# Refining a minibinder against an integron gene cassette protein

The target is an integron gene cassette protein from Gammaproteobacteria, and the sequence used here may be just one domain of it. The site is a mostly helical surface, with a few loop residues, that mixes nonpolar and charged side chains.

Target sequence: MTPLEKVEALYEELVVSYGDGRQREIRAASKLLLIALFELKEHDNRGWQDLVEDHVRMLRDEPERYRRLIDANRGRTKGLGLEDADLQDFVA

Starting binder, a 75-residue minibinder: MSAKEIVRRLKRLLKEGASDEEIRRFVEEAPIEARKDIAWYALFSDNVTSEQRYIIRKVLRELEEKEAAEAAAAQ

The two are predicted to dock like this:
Amino acid sequence: MTPLEKVEALYEELVVSYGDGRQREIRAASKLLLIALFELKEHDNRGWQDLVEDHVRMLRDEPERYRRLIDANRGRTKGLGLEDADLQDFVA
Amino acid sequence: MSAKEIVRRLKRLLKEGASDEEIRRFVEEAPIEARKDIAWYALFSDNVTSEQRYIIRKVLRELEEKEAAEAAAAQ
């Protein structure tokens, strides 16, 4: 299981834990964001803000490319087109 | 040279333990059309350390700011 797949499994567990609660997905994602921001600040104090801003900008401006890079990091890249074949260089 | 090949060279440079100055020079000398792919690589790759990511993004931002200032001054 890749690191991203582990995080996605945790997210799904959080969603389920809210039961029939309103906005379960947003609440689960918000908890992950809280921890991610805190840990980035603690361990990348100089660069954490720029890193977060880059993610927001890239997701806002090129959401389909952002999704494809997530898929590549998840290990579900079988059958990618020629444009997506280059994404292997971005995968850990 | 394609942007793909540029990113592969950056990946090799980082794996070989390049200094901050070597990384800065690589990014500054990269073709403009490769800058987006360099930024995406630095953002998504687990093999890029926080120090390497910081330098790559700082240089890209400095280049963008410098070029924007030069464009504004020309008006």
């Amino acid at each position: 299981m890749t690191p991203l797949e582990k995080v996605e499994a945790l997210y799904e567990e959080l969603v389920v834990s809210y039961g029939d609660g309103r906005q379960r997905e947003i609440r689960a994602a918000s908890k992950l964001l809280l921890i991610a921001l805190f840990e980035l600040k603690e361990h990348d104090n100089r660069g954490w803000q720029d890193l977060v801003e880059d993610h927001v900008r890239m997701l806002r401006d090129e959401p389909e490319r952002y999704r494809r890079l997530i898929d590549a990091n998840r290990g579900r890249t079988k059958g990618l087109g020629l444009e997506d074949a280059d994404l292997q260089d971005f995968v850990a | 040279m394609s942007a793909k090949e540029i990113v592969r060279r950056l990946k090799r440079l980082l794996k070989e333990g390049a200094s901050d100055e070597e990384i800065r020079r690589f990014v500054e000398e990269a073709p403009i059309e490769a800058r987006k792919d360099i930024a995406w690589y630095a953002l998504f790759s687990d093999n890029v350390t926080s120090e390497q990511r910081y330098i790559i993004r700082k240089v890209l931002r400095e280049l963008e700011e410098k070029e924007a200032a030069e464009a504004a001054a020309a008006q």

All structures and binding effects here are computed, so however plausible they look, none has been measured. Each candidate adds one mutation to the parent sequence, meaning the best design so far, and is compared with it.

## Candidate 1: R57E

This mutation reverses the charge of Arg57 in the binder's helix 4. The starting design has no reliable docked position, so the arginine has no contacts to assign. Predicted binding is essentially unchanged. The placement stays uncertain, so we learn little about charge here, and the parent sequence stands.

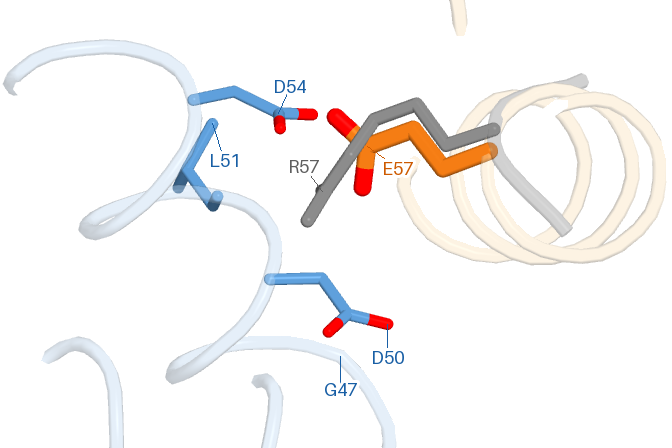
R57E near target Asp50, Leu51 and Asp54, with the old side chain in gray, the new one in orange and target residues in blue. Throughout, dashed lines are the polar contacts of just the one model drawn; the description keeps to bonds found in a majority of the models.

## Candidate 2: S50N

Binder Ser50, also in helix 4 and without defined partners, becomes the somewhat larger asparagine. The swap is predicted to be harmless, with no real gain. Asn50 only grazes target His43 and Asp44, probably too lightly to matter, and is not kept.

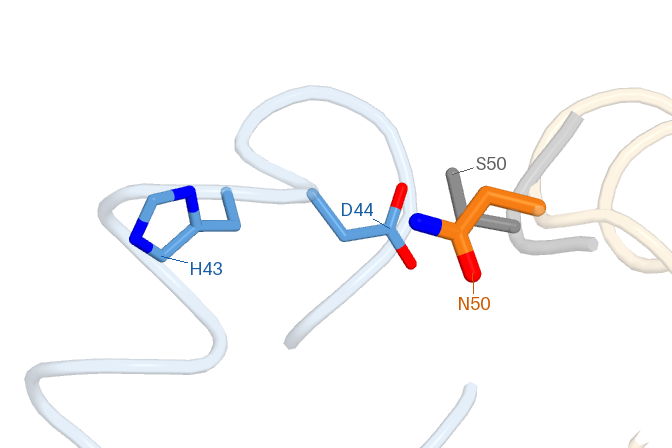
S50N with target His43 and Asp44.

## Candidate 3: A39I

In the binder's helix 3, Ala39 gives way to isoleucine. The alanine's contacts are unknown, since the complex is still unsettled. Predicted affinity rises. Ile39 rests against target Met58, and the binder now docks in a defined way. A branched hydrocarbon likely gives the methionine a nonpolar partner that alanine is too short to supply. A39I joins the parent sequence.

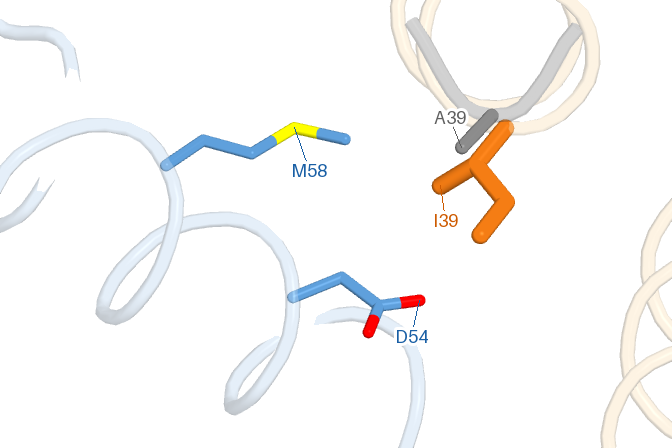
A39I with target Asp54 and Met58.

## Candidate 4: L43F

Binder Leu43, one turn along helix 3, sits against target Leu51, Asp54, His55 and Met58. With phenylalanine in its place, predicted affinity falls sharply. The model can no longer place the binder with confidence. The likely problem is a rigid ring too bulky for this enclosed spot, so the mutation is dropped.

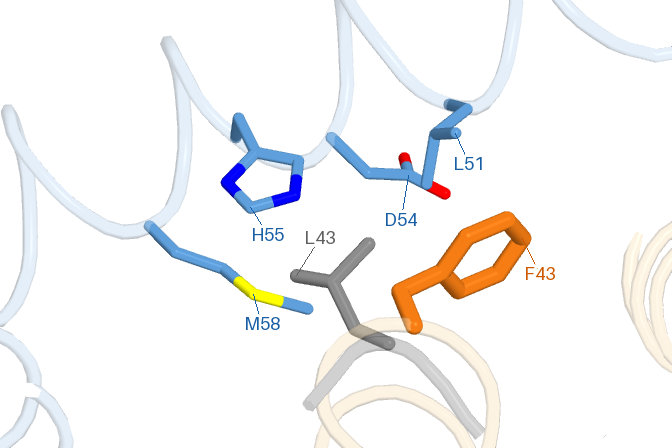
L43F among target Leu51, Asp54, His55 and Met58.

## Candidate 5: W40L

Leucine replaces Trp40 of binder helix 3, whose indole spreads across target Met58, Glu62, Arg65, Tyr66 and Leu69. Predicted binding is reduced, and the docking becomes uncertain. Leucine is hydrophobic too, but probably cannot cover such a broad patch. Trp40 stays.

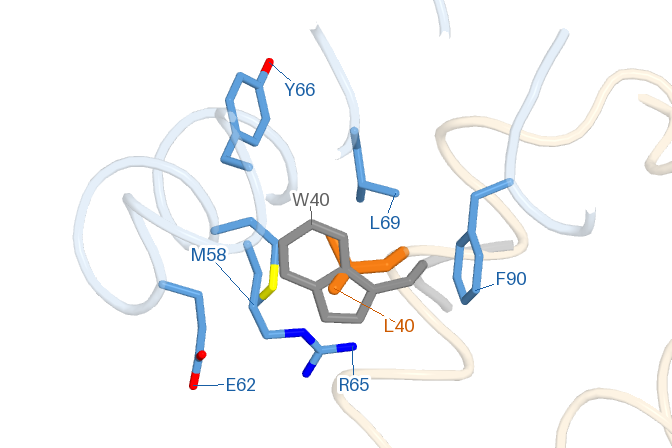
W40L with target Met58, Glu62, Arg65, Tyr66, Leu69 and Phe90.

## Candidate 6: F44M

Phe44 in binder helix 3 lies against target His55, Tyr66 and Leu69, and here becomes methionine. The mutation is predicted to be harmful. No dependable binding mode remains, which suggests that a flexible chain is a poor stand-in for a flat ring beside the histidine and tyrosine. The parent sequence keeps Phe44.

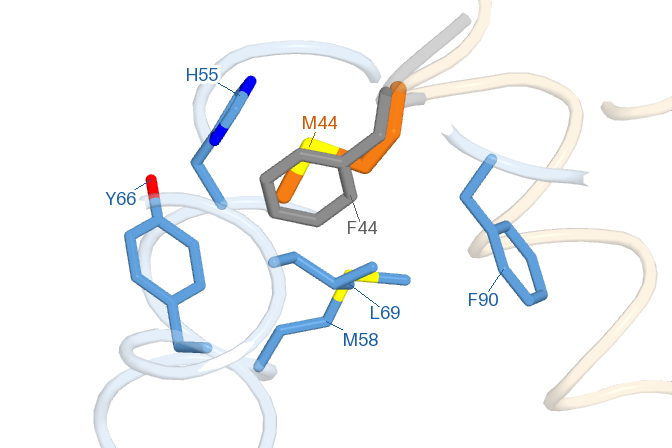
F44M with target His55, Met58, Tyr66, Leu69 and Phe90.

## Candidate 7: F44S

Now the same binder ring, with its contacts to target His55, Tyr66 and Leu69, is exchanged for serine. Predicted affinity decreases steeply, and again the complex is poorly defined. Small, polar serine presumably leaves empty the space that methionine could partly fill. It is discarded.

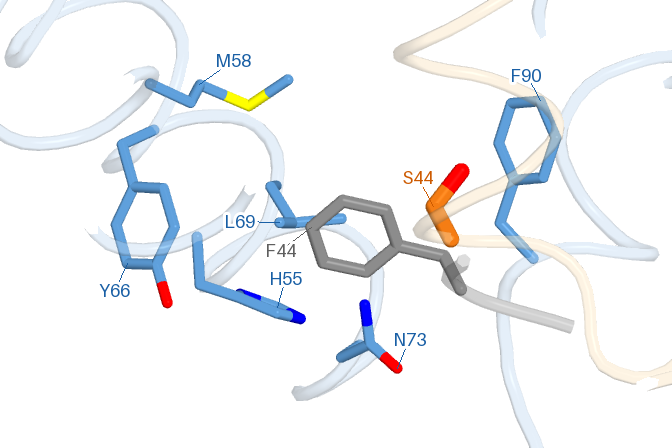
F44S with target His55, Met58, Tyr66, Leu69, Asn73 and Phe90.

## Candidate 8: V7I

Over in binder helix 1, Val7 touches target Phe90, and isoleucine lengthens it by one carbon. Predicted affinity is about the same. Ile7 makes no consistent contact with the target, so the valine's contact seems to contribute little at this stage. Val7 is retained.

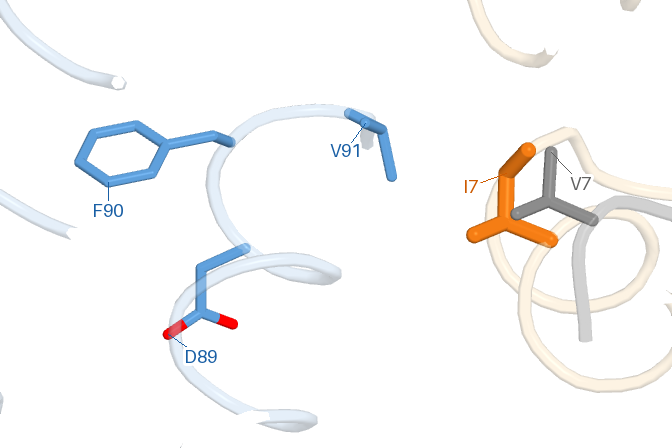
V7I near target Asp89, Phe90 and Val91.

## Candidate 9: I39K

Lysine takes the place of binder Ile39, the partner of target Met58. Predicted affinity is lower, and the binder loses its settled position. Although target Asp54 is nearby, a flexible, charged side chain apparently cannot make up for compact nonpolar packing. Ile39 remains.

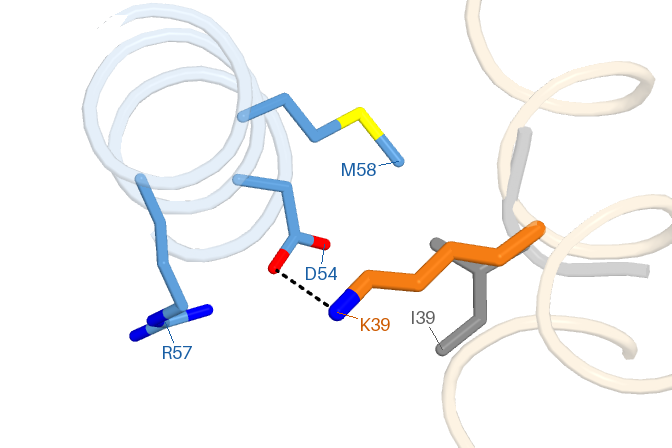
I39K with target Asp54, Arg57 and Met58.

## Candidate 10: K4I

Lys4 in binder helix 1 leans on target Asp86 and forms a salt bridge with it. Changing it to isoleucine is predicted to be helpful. Ile4 lies against target Asp86, Asp89 and Phe90. Binder Lys11 gains a hydrogen bond to the backbone of target Asp89, and binder Ser45 gains them to the backbones of target Phe90 and Ala92. Meanwhile binder Tyr41, Asp46 and Ser50 lose their packing with target Asp89, Ala92 and Asp44, respectively.

An exposed salt bridge is often worth little, and covering Phe90 may better seat this end of the target. K4I is carried forward.

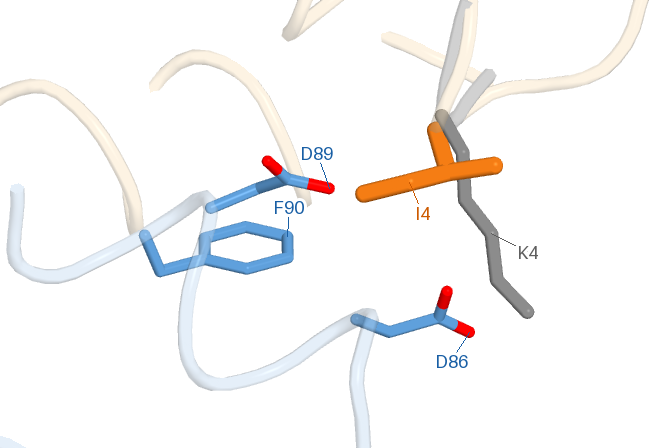
K4I with target Asp86, Asp89 and Phe90.

## Candidate 11: D46K

Asp46, in the binder loop after helix 3, only brushes target Val91. When it becomes lysine, predicted binding is greatly reduced. Lys46 makes the same faint contact, so its own partners don't explain the result. Elsewhere, binder Phe44 gains target Phe90 and binder Ser45 bonds to the target's Asp89 backbone, but binder Ile4 and Val7 both leave Phe90, and Ile4 also leaves target Asp86. The aspartate may help shape the loop, and it stays.

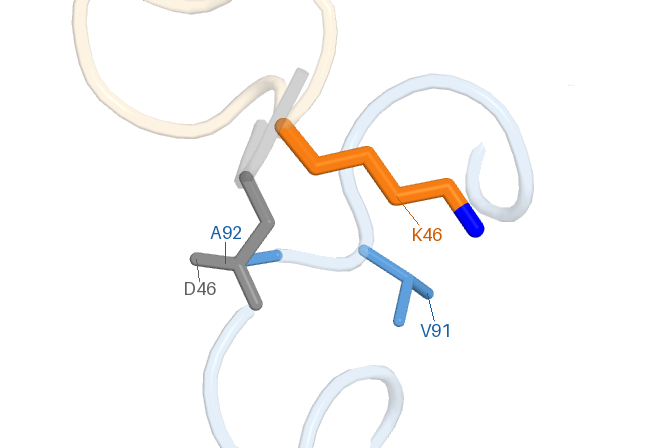
D46K beside target Val91 and Ala92.

## Candidate 12: R53I

Arg53 in binder helix 4 forms a salt bridge with target Asp44 and lies along target Leu51. Isoleucine here is predicted to be very harmful, leaving no trustworthy docked structure. Arginine offers both a long aliphatic stem and a charged tip, and isoleucine probably lacks the reach as well as the charge. Arg53 is kept.

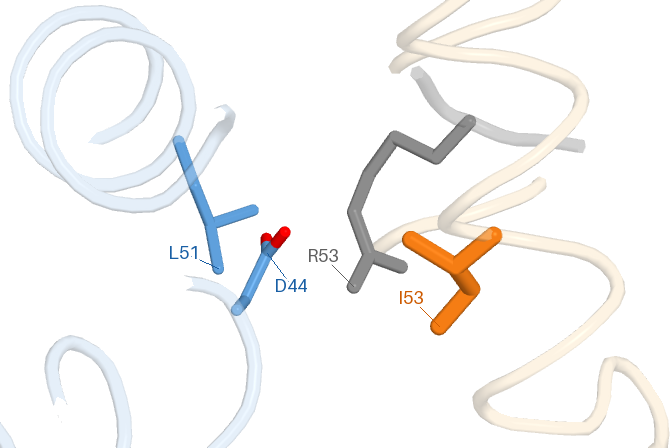
R53I with target Asp44 and Leu51.

## Candidate 13: Y54F

This mutation removes the hydroxyl from Tyr54 in binder helix 4, which rests on target Arg46. Predicted binding is more or less unchanged. Phe54 keeps that contact, suggesting the ring is sufficient, although binder Lys11 loses its hydrogen bond to the target's Asp89 backbone. The parent sequence stays as it is.

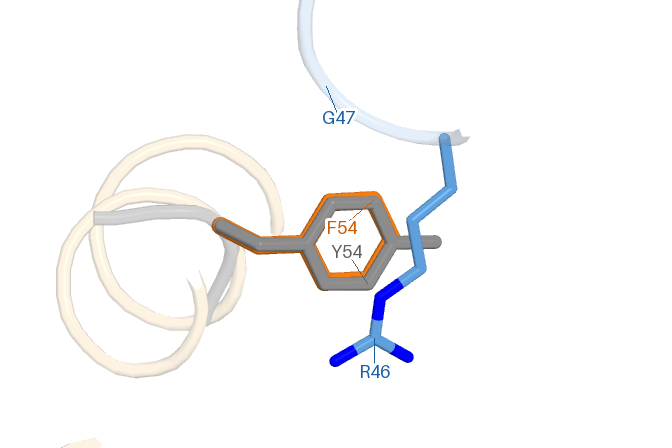
Y54F with target Arg46 and Gly47.

## Candidate 14: F44Y

Here a hydroxyl is added to binder Phe44, which contacts target His55, Tyr66 and Leu69 and, in this parent sequence, hydrogen bonds through its backbone to target Asn73. Predicted affinity is much lower. The binder has no clear placement, so an aromatic ring alone is not enough. The pocket may lack room or a partner for the hydroxyl, and tyrosine is rejected.

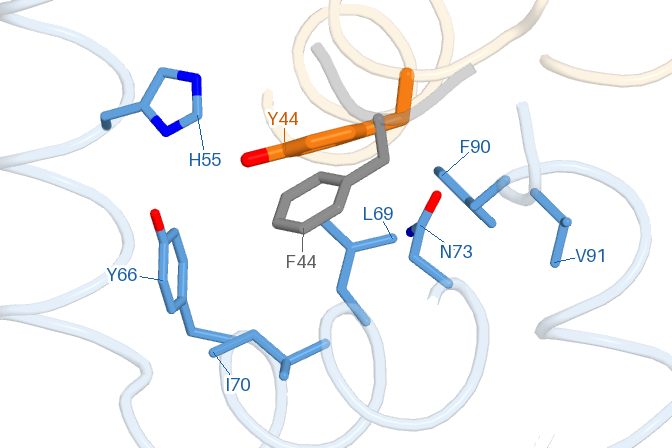
F44Y among target His55, Tyr66, Leu69, Ile70, Asn73, Phe90 and Val91.

## Candidate 15: R61Y

Arg61 of binder helix 4, salt-bridged to target Asp50, becomes tyrosine. Predicted affinity falls a long way. Tyr61 finds no lasting partner, and binder Arg57 takes over Asp50. Binder Leu43 slips off target Leu51 and His55, binder Lys11 loses its bond to the target's Asp89 backbone, and binder Lys36 approaches the like-charged target Arg65. Removing the charge pair seems to shift the whole interface, so Arg61 stays.

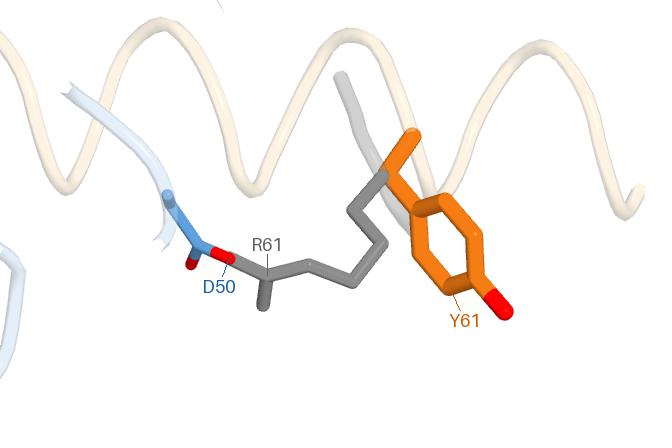
R61Y near target Asp50.

## Candidate 16: L43V

Back in helix 3, binder Leu43 is shortened to valine where it meets target Leu51, Asp54, His55 and Met58. Predicted affinity increases. Val43 keeps all those partners, while binder Lys36 gains packing with target Glu62 and binder Ser50 regains target Asp44. This comes despite Lys36 nearing target Arg65 and binder Lys11 losing its bond to the target's Asp89 backbone.

With valine ahead of leucine and phenylalanine far behind, the pocket looks tight, and a smaller residue may let the helices seat better. L43V enters the parent sequence.

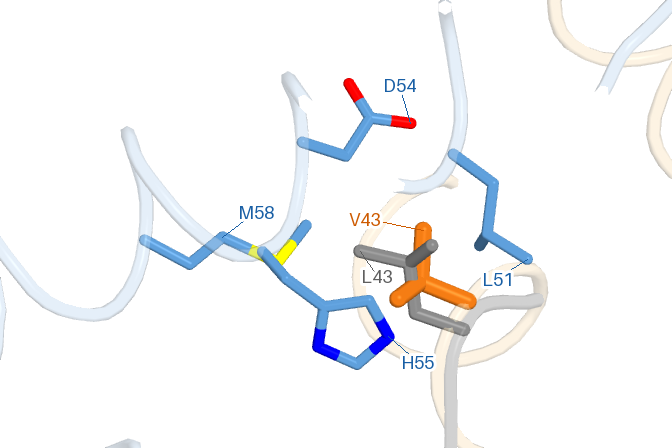
L43V among target Leu51, Asp54, His55 and Met58.

## Candidate 17: K58Q

Lys58 in binder helix 4 has no persistent contact with the target. Swapping it for glutamine is predicted to be harmless but no help. Gln58 stays clear of the target too, which likely explains the indifference, and it is not adopted.

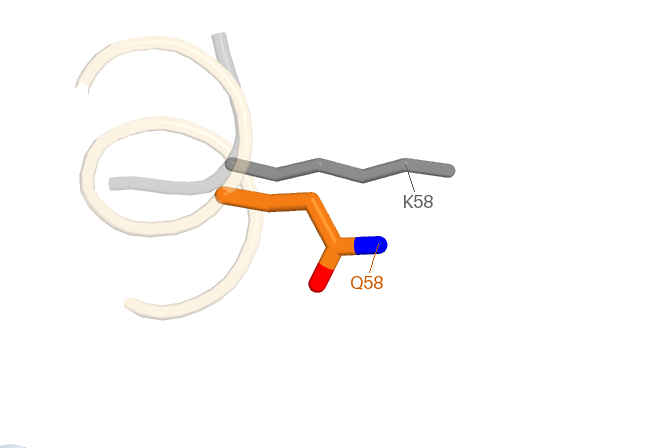
K58Q, with no target residue close enough to be drawn.

## Candidate 18: I39Y

Tyrosine replaces binder Ile39 against target Met58. Predicted affinity decreases. Tyr39 packs against target Asp54 and Met58 and hydrogen bonds to target Asp54 and Arg57, and binder Phe44 also reaches Met58. However, binder Val43 loses target Leu51, and binder Asp46 loses its backbone hydrogen bond with target Val91. The larger ring probably wins its local contacts at the expense of the overall fit, so isoleucine stays.

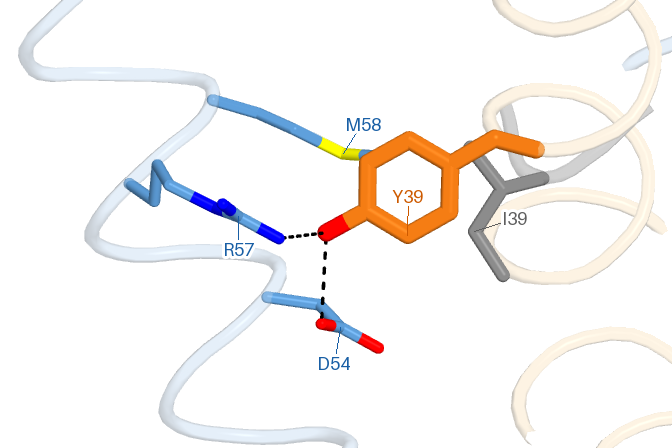
I39Y with target Asp54, Arg57 and Met58.

## Candidate 19: F44K

Binder Phe44, still against target His55, Tyr66 and Leu69, is changed to lysine. The mutation is predicted to be severely harmful. Of those partners Lys44 keeps only Leu69, while binder Ile4 loses target Phe90 and binder Arg8 loses both its packing and its salt bridge with target Asp89. A charge is likely costly in a pocket that already disfavors serine and tyrosine. Phe44 stays.

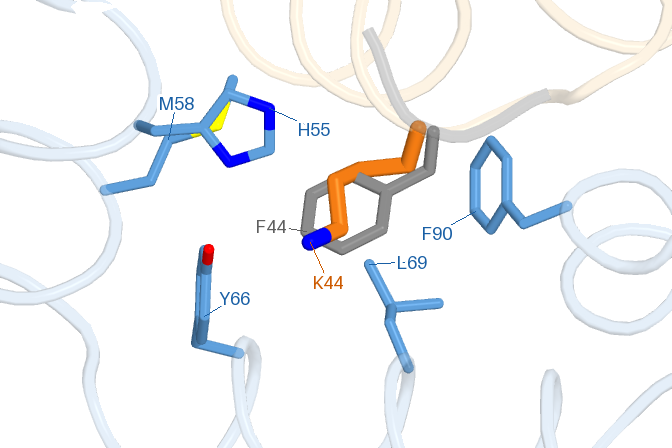
F44K with target His55, Met58, Tyr66, Leu69 and Phe90.

## The final design

The best design is candidate 16, which carries A39I, K4I and L43V. Its predicted affinity is far higher than that of the starting binder, and its interface is modelled with confidence.

Final sequence: MSAIEIVRRLKRLLKEGASDEEIRRFVEEAPIEARKDIIWYAVFSDNVTSEQRYIIRKVLRELEEKEAAEAAAAQ

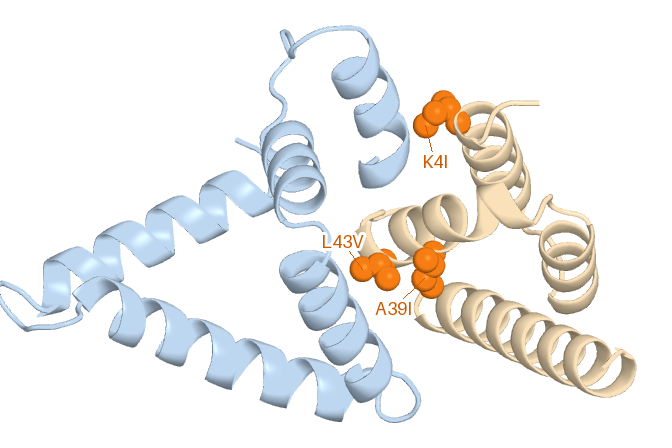
The final complex, with the target in pale blue, the binder in pale orange and side chains that differ from the start as orange spheres.

## What this target wants from a binder

The predictions favor a closely fitted nonpolar face on binder helix 3. That means compact isoleucine at position 39 against target Met58, broad tryptophan at 40 reaching from Met58 to Leu69 and Phe90, small valine at 43 by target Leu51 and His55, and phenylalanine at 44 against target His55, Tyr66 and Leu69. In helix 1, they favor isoleucine over lysine at position 4, beside target Phe90.

Around this core, the models favor positive residues facing the target's aspartates. Binder Arg53 pairs with Asp44, and binder Arg61 is worth keeping even though its Asp50 bridge is absent from the final model. Binder Arg8 and Lys11 pair with target Asp89, and binder Arg57 with target Asp54, though none of these pairs was tested in a docked design. The loop at binder Ser45 and Asp46 makes backbone hydrogen bonds with target Phe90 and Val91. The substitutions tried at positions 7, 50, 54 and 58 make little difference.

The predictions argue against aromatic bulk at 39 or 43, lysine at 39 or 46, shrinking Trp40, and trading Arg53 or Arg61 for uncharged residues. Phe44 is best left alone, since every replacement tried lowers predicted affinity, even tyrosine.